Engineer: The target is a Vibrio MmcQ/YjbR family DNA-binding protein: MNIKELEQFLDTFMCAESSFPFGPEALVFKIKGKMFAVLAQRHGREYVSLKVAPEDGEVLTSQFTDITPGYHLNKRHWITVYFNGDVEDGFVQDLCERSYDLVVAKLTKAQRISLGYQ

The starting minibinder is: QPPPEPLDEEDLEIIYFLLIIIMRLLEILRQFQQNQGQNGENREEQQRAKQYAIRILLILHRYLRRYIGEEDDDDDDDEEEYRRQLRRYRQ

In silico complex, binder last:
């Protein structure tokens, strides 16, 4: 998997918007102005940074070599997942969905209604 | 903050199903442990089984958080934090 493939997957998420708020090296996905994924590379390795529940982040970083605390982000609430390592592509996609859902769950009722949720 | 939502019958059925899958995965891992990596393929299968067990545990944790109504202490402005860390990196 590479950044382009994951970008295409993330583009399918309802009302997700992508941009480069920090310059061209980091592609950021947001839902209603809230970040849920950052796609970039570091030392020649492509990665995605995602939101997690802190307890899940502790488990994930302890069990996978290629999952670390969030690079440039809050280390309790974000993880960084390097591609093509000990994390299968399907699990990376699953973690993306979980990050999106976590952020959507914290939106106000008015914001969720504007997404088409009841 | 709104009160936690109770688990309905559908949620309980999903949790029960996930617990059954976890029990099967734990038995698979126990069998691998008894055979102690006869070759690289056994180790790879152990890693795959571990990954599936973790994926299911994350799903169960999400249901538990809904039931307990656990407060989220994430008040960070993630965009400002990222910019702040970028400035430190670039000096």
């Amino acid at each position: 998997m590479n950044i382009k493939e994951l970008e295409q997957f993330l583009d399918t998420f309802m009302c997700a918007e992508s941009s480069f708020p920090f310059g061209p090296e980091a592609l950021v996905f947001k839902i209603k102005g809230k970040m849920f994924a950052v796609l970039a590379q570091r030392h020649g390795r492509e990665y995605v940074s995602l939101k997690v529940a802190p307890e899940d982040g502790e488990v994930l970083t302890s069990q996978f070599t290629d999952i670390t605390p969030g690079y440039h982000l809050n280390k309790r609430h974000w993880i960084t997942v390097y591609f093509n390592g000990d994390v299968e592509d399907g699990f990376v996609q699953d973690l993306c969905e979980r990050s999106y859902d976590l952020v959507v769950a914290k939106l106000t009722k008015a914001q969720r209604i504007s997404l088409g949720y009841q | 903050q709104p009160p936690p939502e109770p688990l309905d019958e559908e949620d309980l059925e999903i949790i029960y199903f996930l617990l059954i899958i976890i029990m099967r995965l734990l038995e698979i891992l126990r069998q691998f442990q008894q055979n102690q990596g006869q070759n690289g393929e056994n180790r790879e299968e152990q890693q795959r089984a571990k990954q599936y067990a973790i994926r299911i545990l994350l799903i169960l944790h999400r249901y538990l958080r809904r039931y307990i109504g656990e407060e989220d202490d994430d008040d960070d402005d993630d965009e400002e934090e990222y910019r702040r860390q970028l400035r430190r990196y670039r000096q």

Analyst: All structures and effects on binding here are computed predictions, not measurements.

Engineer: True or false: with R55H+L58D+E79Y, predicted binding falls below that of the starting sequence.

Analyst: True, far below, with no reliable pose. On binder helix 2, Arg55 originally pairs with target Asp94, and Leu58 rests against target Leu60 and Phe91. On helix 3, Glu79 pairs with target Lys30. Putting charge into that greasy patch and removing salt bridges could both hurt.

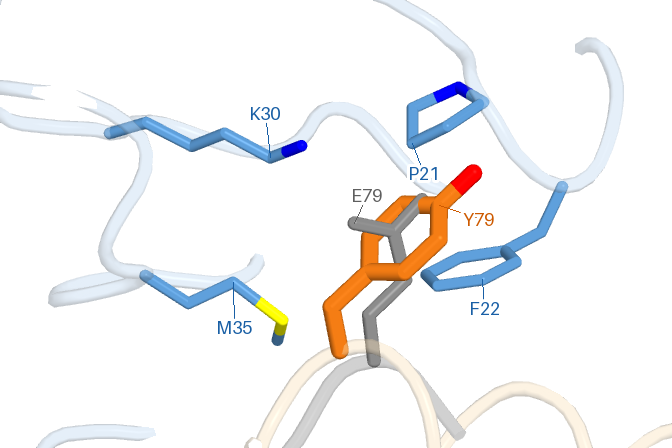
E79Y near target Phe22 and Lys30, with the old side chain gray, the new one orange and target residues blue. Here and below, any dashes link polar atoms that lie close in one sampled model; the text follows the consensus of the predictions, so the two can differ.

Engineer: Is the D76T+D78F+Q85H mutant expected to bind less well than the parent sequence?

Analyst: Yes, less well. Phe78 on binder helix 3 lies against target Lys51 and Trp78, but gives up aspartate's salt bridge and hydrogen bond to them, a likely cost. Binder position 76 stays unengaged, and 85 still touches target His72.

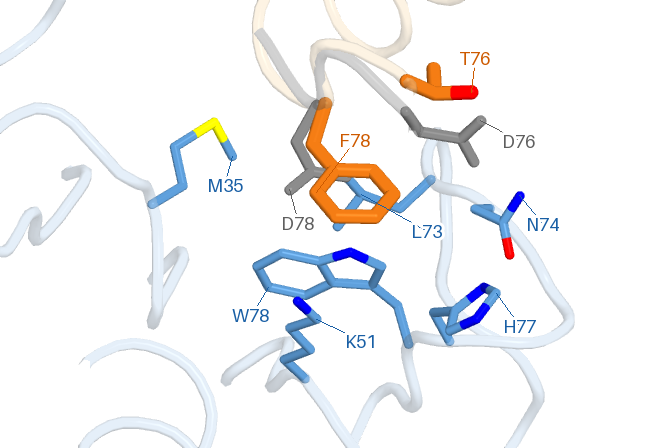
D78F and D76T with target Lys51, His77 and Trp78.

Engineer: Identify the predicted impact of Q51H+I59D+E81W on binding strength.

Analyst: It increases, making this the parent sequence. On binder helix 2, Asp59 turns a glancing contact with target Arg98 into a salt bridge, while His51 keeps glutamine's contacts with target Phe64, Glu88 and Phe91. On helix 3, Trp81 extends from target Leu73 to Asn74. Charge pairing and broader packing may both contribute.

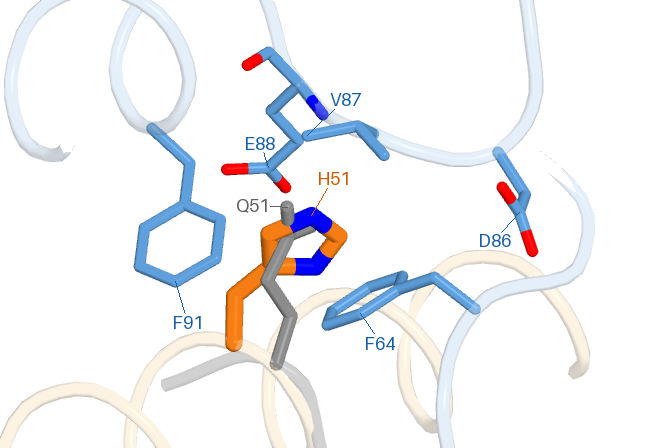
Q51H beside target Phe64, Glu88 and Phe91.

Engineer: Should I54V+Y82M+Q85S go into the affinity-maturation round?

Analyst: Yes, it seems to boost modelled binding and becomes the parent sequence. On binder helix 3, Ser85 adds a hydrogen bond to target His72. Met82 trades tyrosine's contact with that histidine for target Val38, keeping Phe22 and Leu73, perhaps because a flexible chain fits this hydrophobic site. Binder Val54 retains isoleucine's partners.

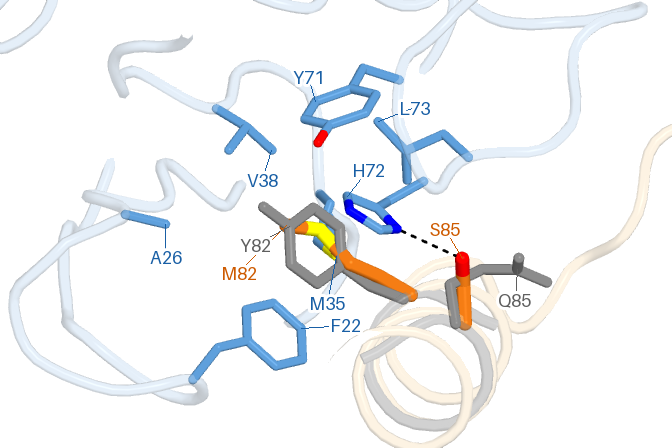
Y82M and Q85S with target Phe22, Val38, His72 and Leu73.

Engineer: Would K50L+S85T+L86I be a step backward?

Analyst: Yes, predicted binding worsens. Leu50 on binder helix 2 cannot make lysine's hydrogen bond to the backbone of target Gln63, and binder Thr85 loses the bond to target His72 despite keeping a hydroxyl. Those losses may explain it, since binder Ile86 still meets target Phe22 and His72.

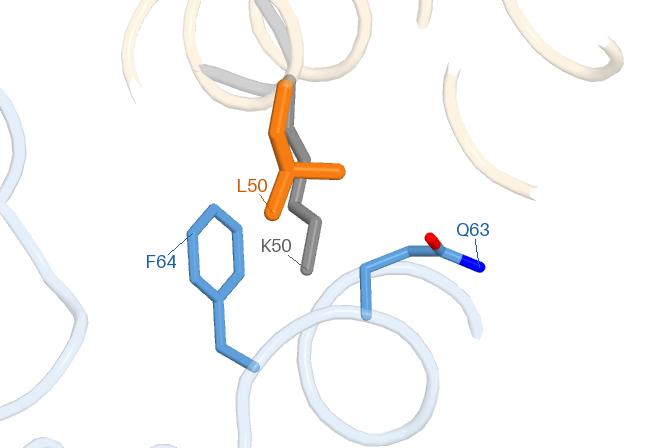
K50L beside target Gln63 and Phe64.

Engineer: True or false: with R55F+S85G+L86F, the binder is predicted to fall behind the parent sequence.

Analyst: True, by a wide margin. Binder Phe55 spreads over target Phe91, Leu95 and Arg98 but forfeits the Asp94 salt bridge. Binder Gly85 only grazes target His72, and Phe86 shifts away from it. Added packing apparently cannot replace the lost polar links.

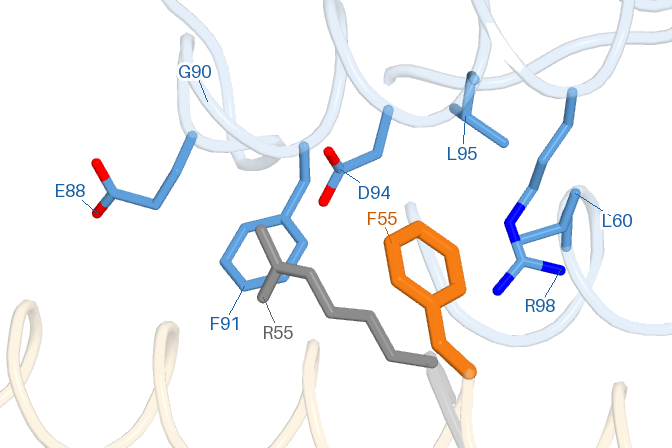
R55F among target Phe91, Asp94, Leu95 and Arg98.

Engineer: Does the R55D+L58E+M82I mutant bind less well in the predictions?

Analyst: Yes, far less well, and no dependable pose emerges to show why. Binder Asp55 would plausibly repel target Asp94, and Glu58 would bring charge to target Leu60 and Phe91. Binder Ile82 also puts a branched chain where methionine meets target Val38.

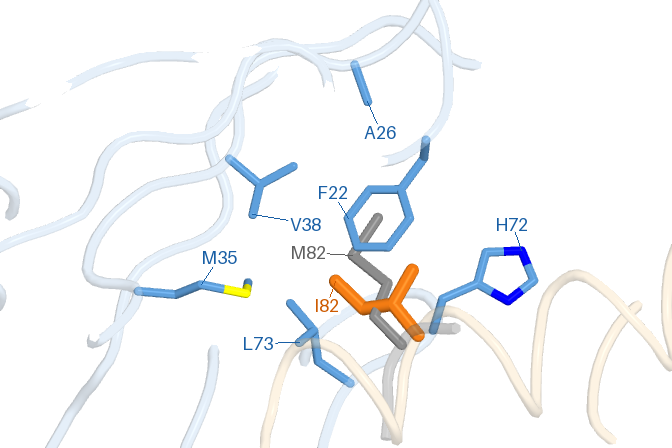
M82I near target Phe22, Val38 and Leu73.

Engineer: Identify the expected impact of D74T+D78Q+M82W.

Analyst: Predicted binding strength drops sharply. Thr74 in the binder's acidic loop abandons target Lys51 and Lys106, and binder Gln78 keeps a hydrogen bond to target Trp78 but loses the Lys51 salt bridge. Binder Trp82 touches more of the target, yet Leu86 and Tyr89 leave target His72, suggesting its bulk displaces helix 3.

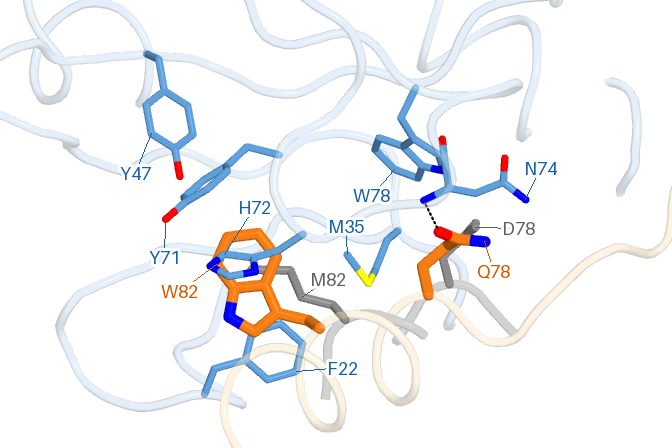
M82W and D78Q with target Phe22, His72, Asn74 and Trp78.

Engineer: Should H61N+D74E+Y89G go into the maturation round?

Analyst: It is optional, as modelled binding is about the same, and the parent sequence stays. Asn61 on binder helix 2 preserves the hydrogen bond to target Asp56. Binder Glu74 exchanges its lysine salt bridges for a hydrogen bond to target His77, and Gly89 lets go of target His72, so those old contacts look dispensable.

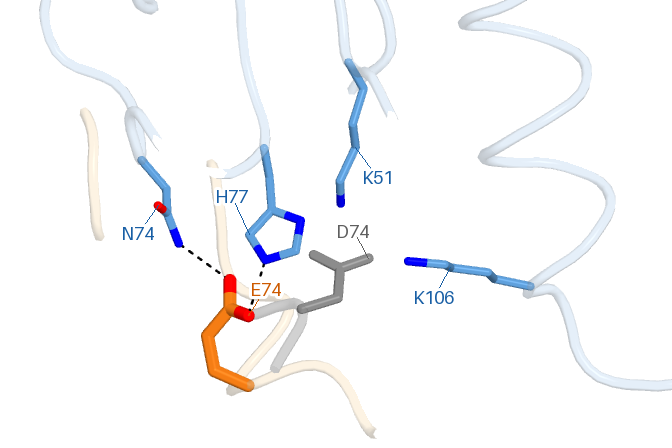
D74E near target Lys51, His77 and Lys106.

Engineer: Would R55A+R65M+R83G set the binder back?

Analyst: Yes, it is expected to bind less well. Binder Ala55 loses the salt bridge to target Asp94, and Met65, further along helix 2, loses those to target Glu55 and Asp56. Gly83 on helix 3 drops the hydrogen bond to target Pro21's backbone. Any of these arginines could matter.

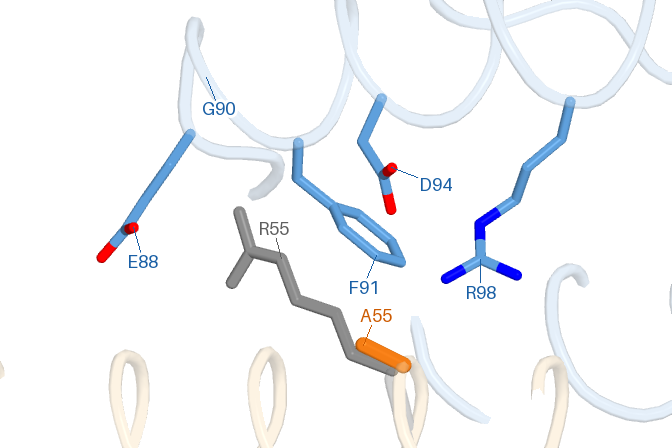
R55A near target Phe91, Asp94 and Arg98.

Engineer: True or false: D72T+M82V+S85L weakens predicted binding.

Analyst: True. Binder Val82 keeps target Phe22 but seems too short for Val38 and Leu73, and Leu85 cannot hydrogen-bond to target His72. Binder loop position 72 is only marginally engaged before and after, so the helix edits are likelier causes.

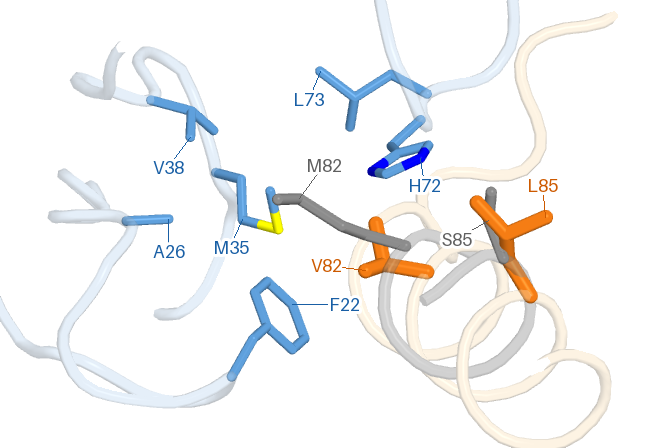
M82V and S85L with target Phe22, Val38, His72 and Leu73.

Engineer: Is the D59E+D74S mutant expected to bind less well?

Analyst: No, about as well, so the parent sequence stands. Binder Glu59 maintains the salt bridge to target Arg98. Binder Ser74 still touches target His77 but releases Lys51 and Lys106, again suggesting that this loop charge is expendable.

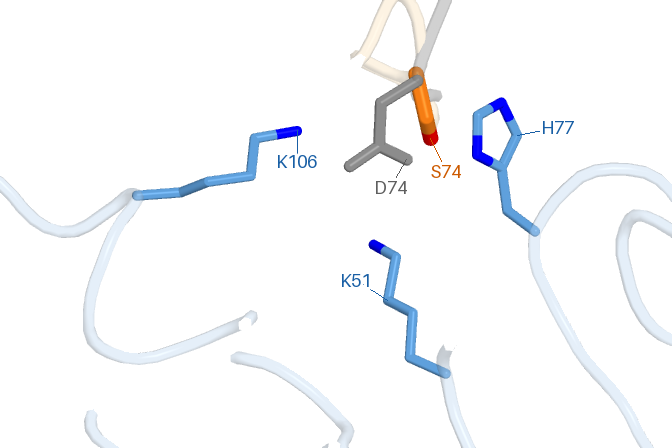
D74S near target Lys51, His77 and Lys106.

Engineer: Identify the predicted impact of A53V+H61M.

Analyst: Binding strength increases, and this becomes the parent sequence. Binder Met61 gives up histidine's hydrogen bond to target Asp56 but lies along Glu55, Asp56 and Val59. That nonpolar contact may be the benefit. Binder position 53 has no lasting target contact either way, though Val53 could help indirectly.

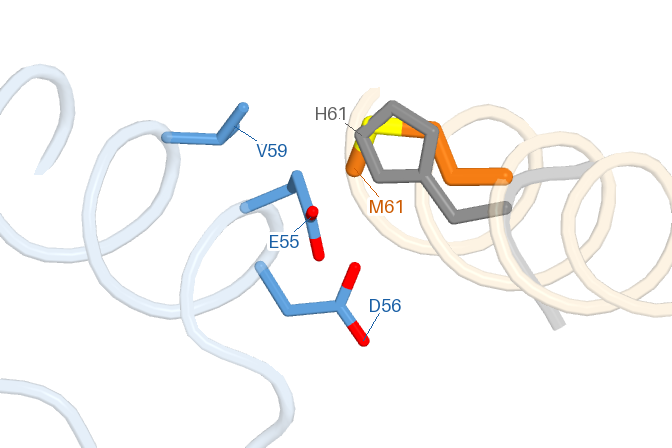
H61M against target Glu55, Asp56 and Val59.

Engineer: Should D72Y+D73E go into the maturation round?

Analyst: It is optional, with predicted binding essentially unchanged, and is not kept. Tyr72 in the binder loop finds no stable partner, just like the aspartate. Binder Glu73 loses the salt bridge to target Arg76 and only brushes His77, so these links seem to contribute little.

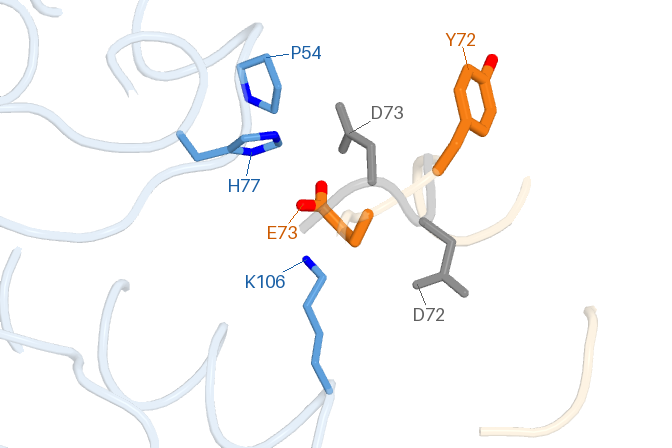
D73E and D72Y near target Pro54, His77 and Lys106, with the old binder laid onto the new pose.

Engineer: Would D8T+D72Y be a step backward?

Analyst: No, in the predictions it is more like standing still, and the parent sequence remains. Binder Tyr72 now settles against target Ala53, Pro54 and His77, but neighbouring loop salt bridges to target Arg76 and Lys106 disappear, perhaps offsetting it. Binder position 8, near the N-terminus, stays unengaged.

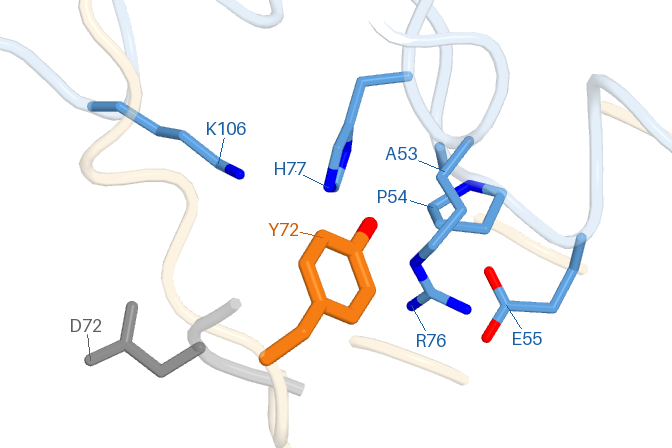
D72Y beside target Ala53, Pro54 and His77.

Engineer: True or false: with E13R+Y89E, the binder is expected to bind less well.

Analyst: False, it is predicted to bind about as well. Glu89, at the end of binder helix 3, keeps tyrosine's contact with target His72 and adds hydrogen bonds to Tyr71 and His72, without evident benefit. Position 13 on binder helix 1 holds no target contact with either charge.

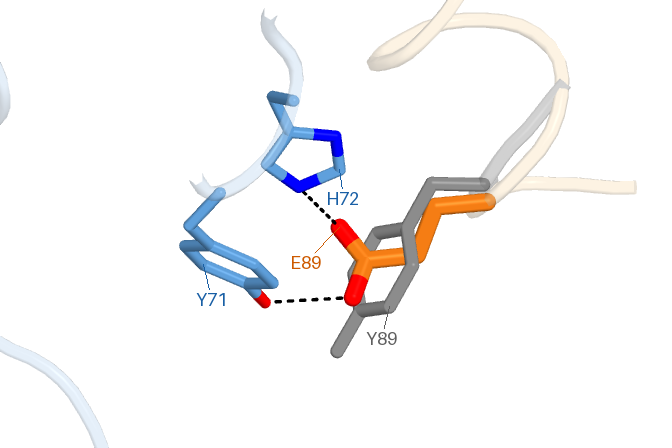
Y89E beside target Tyr71 and His72.

Engineer: Which design is best overall?

Analyst: The one combining Q51H+I59D+E81W, I54V+Y82M+Q85S and A53V+H61M, which is predicted to bind far better than the start, with a confidently modelled interface: QPPPEPLDEEDLEIIYFLLIIIMRLLEILRQFQQNQGQNGENREEQQRAKHYVVRILLDLMRYLRRYIGEEDDDDDDDEEWMRRSLRRYRQ

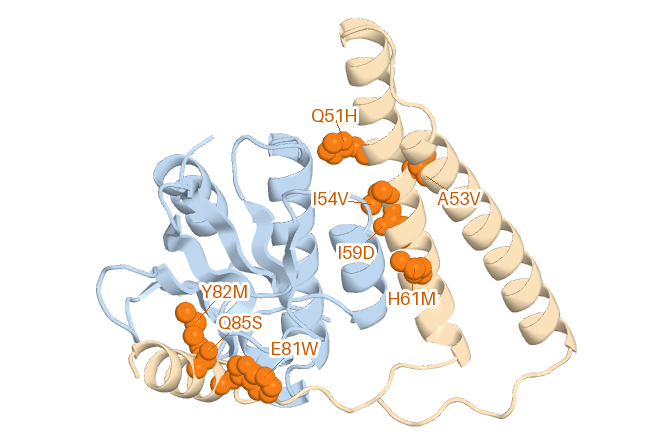
The final complex, with the target pale blue, the binder pale orange and side chains that differ from the start as orange spheres.

Engineer: What does this target want from a binder?

Analyst: The predictions favor two helices with hydrophobic contacts flanked by matched polar groups, though grouped edits leave individual credit uncertain.

On binder helix 2, they favor His51, Val54, Leu58 and Met61 over the target patch of Val59, Leu60, Phe64 and Phe91. Around it, binder Arg55 pairs with target Asp94, Arg65 with target Glu55 and Asp56, and an acid at 59 with target Arg98, while binder Lys50 reaches target Gln63's backbone.

On binder helix 3, they favor Asp78 for target Lys51 and Trp78, Trp81 and flexible Met82 around target Leu73, Arg83 for target Pro21, and small, polar Ser85 for target His72. Binder loop positions 72 to 74 and position 89 appear tolerant.

They disfavor acids at binder 58, branched or bulky residues at 82, and replacing Arg55, Asp78 or Ser85, even when the replacement touches more of the target.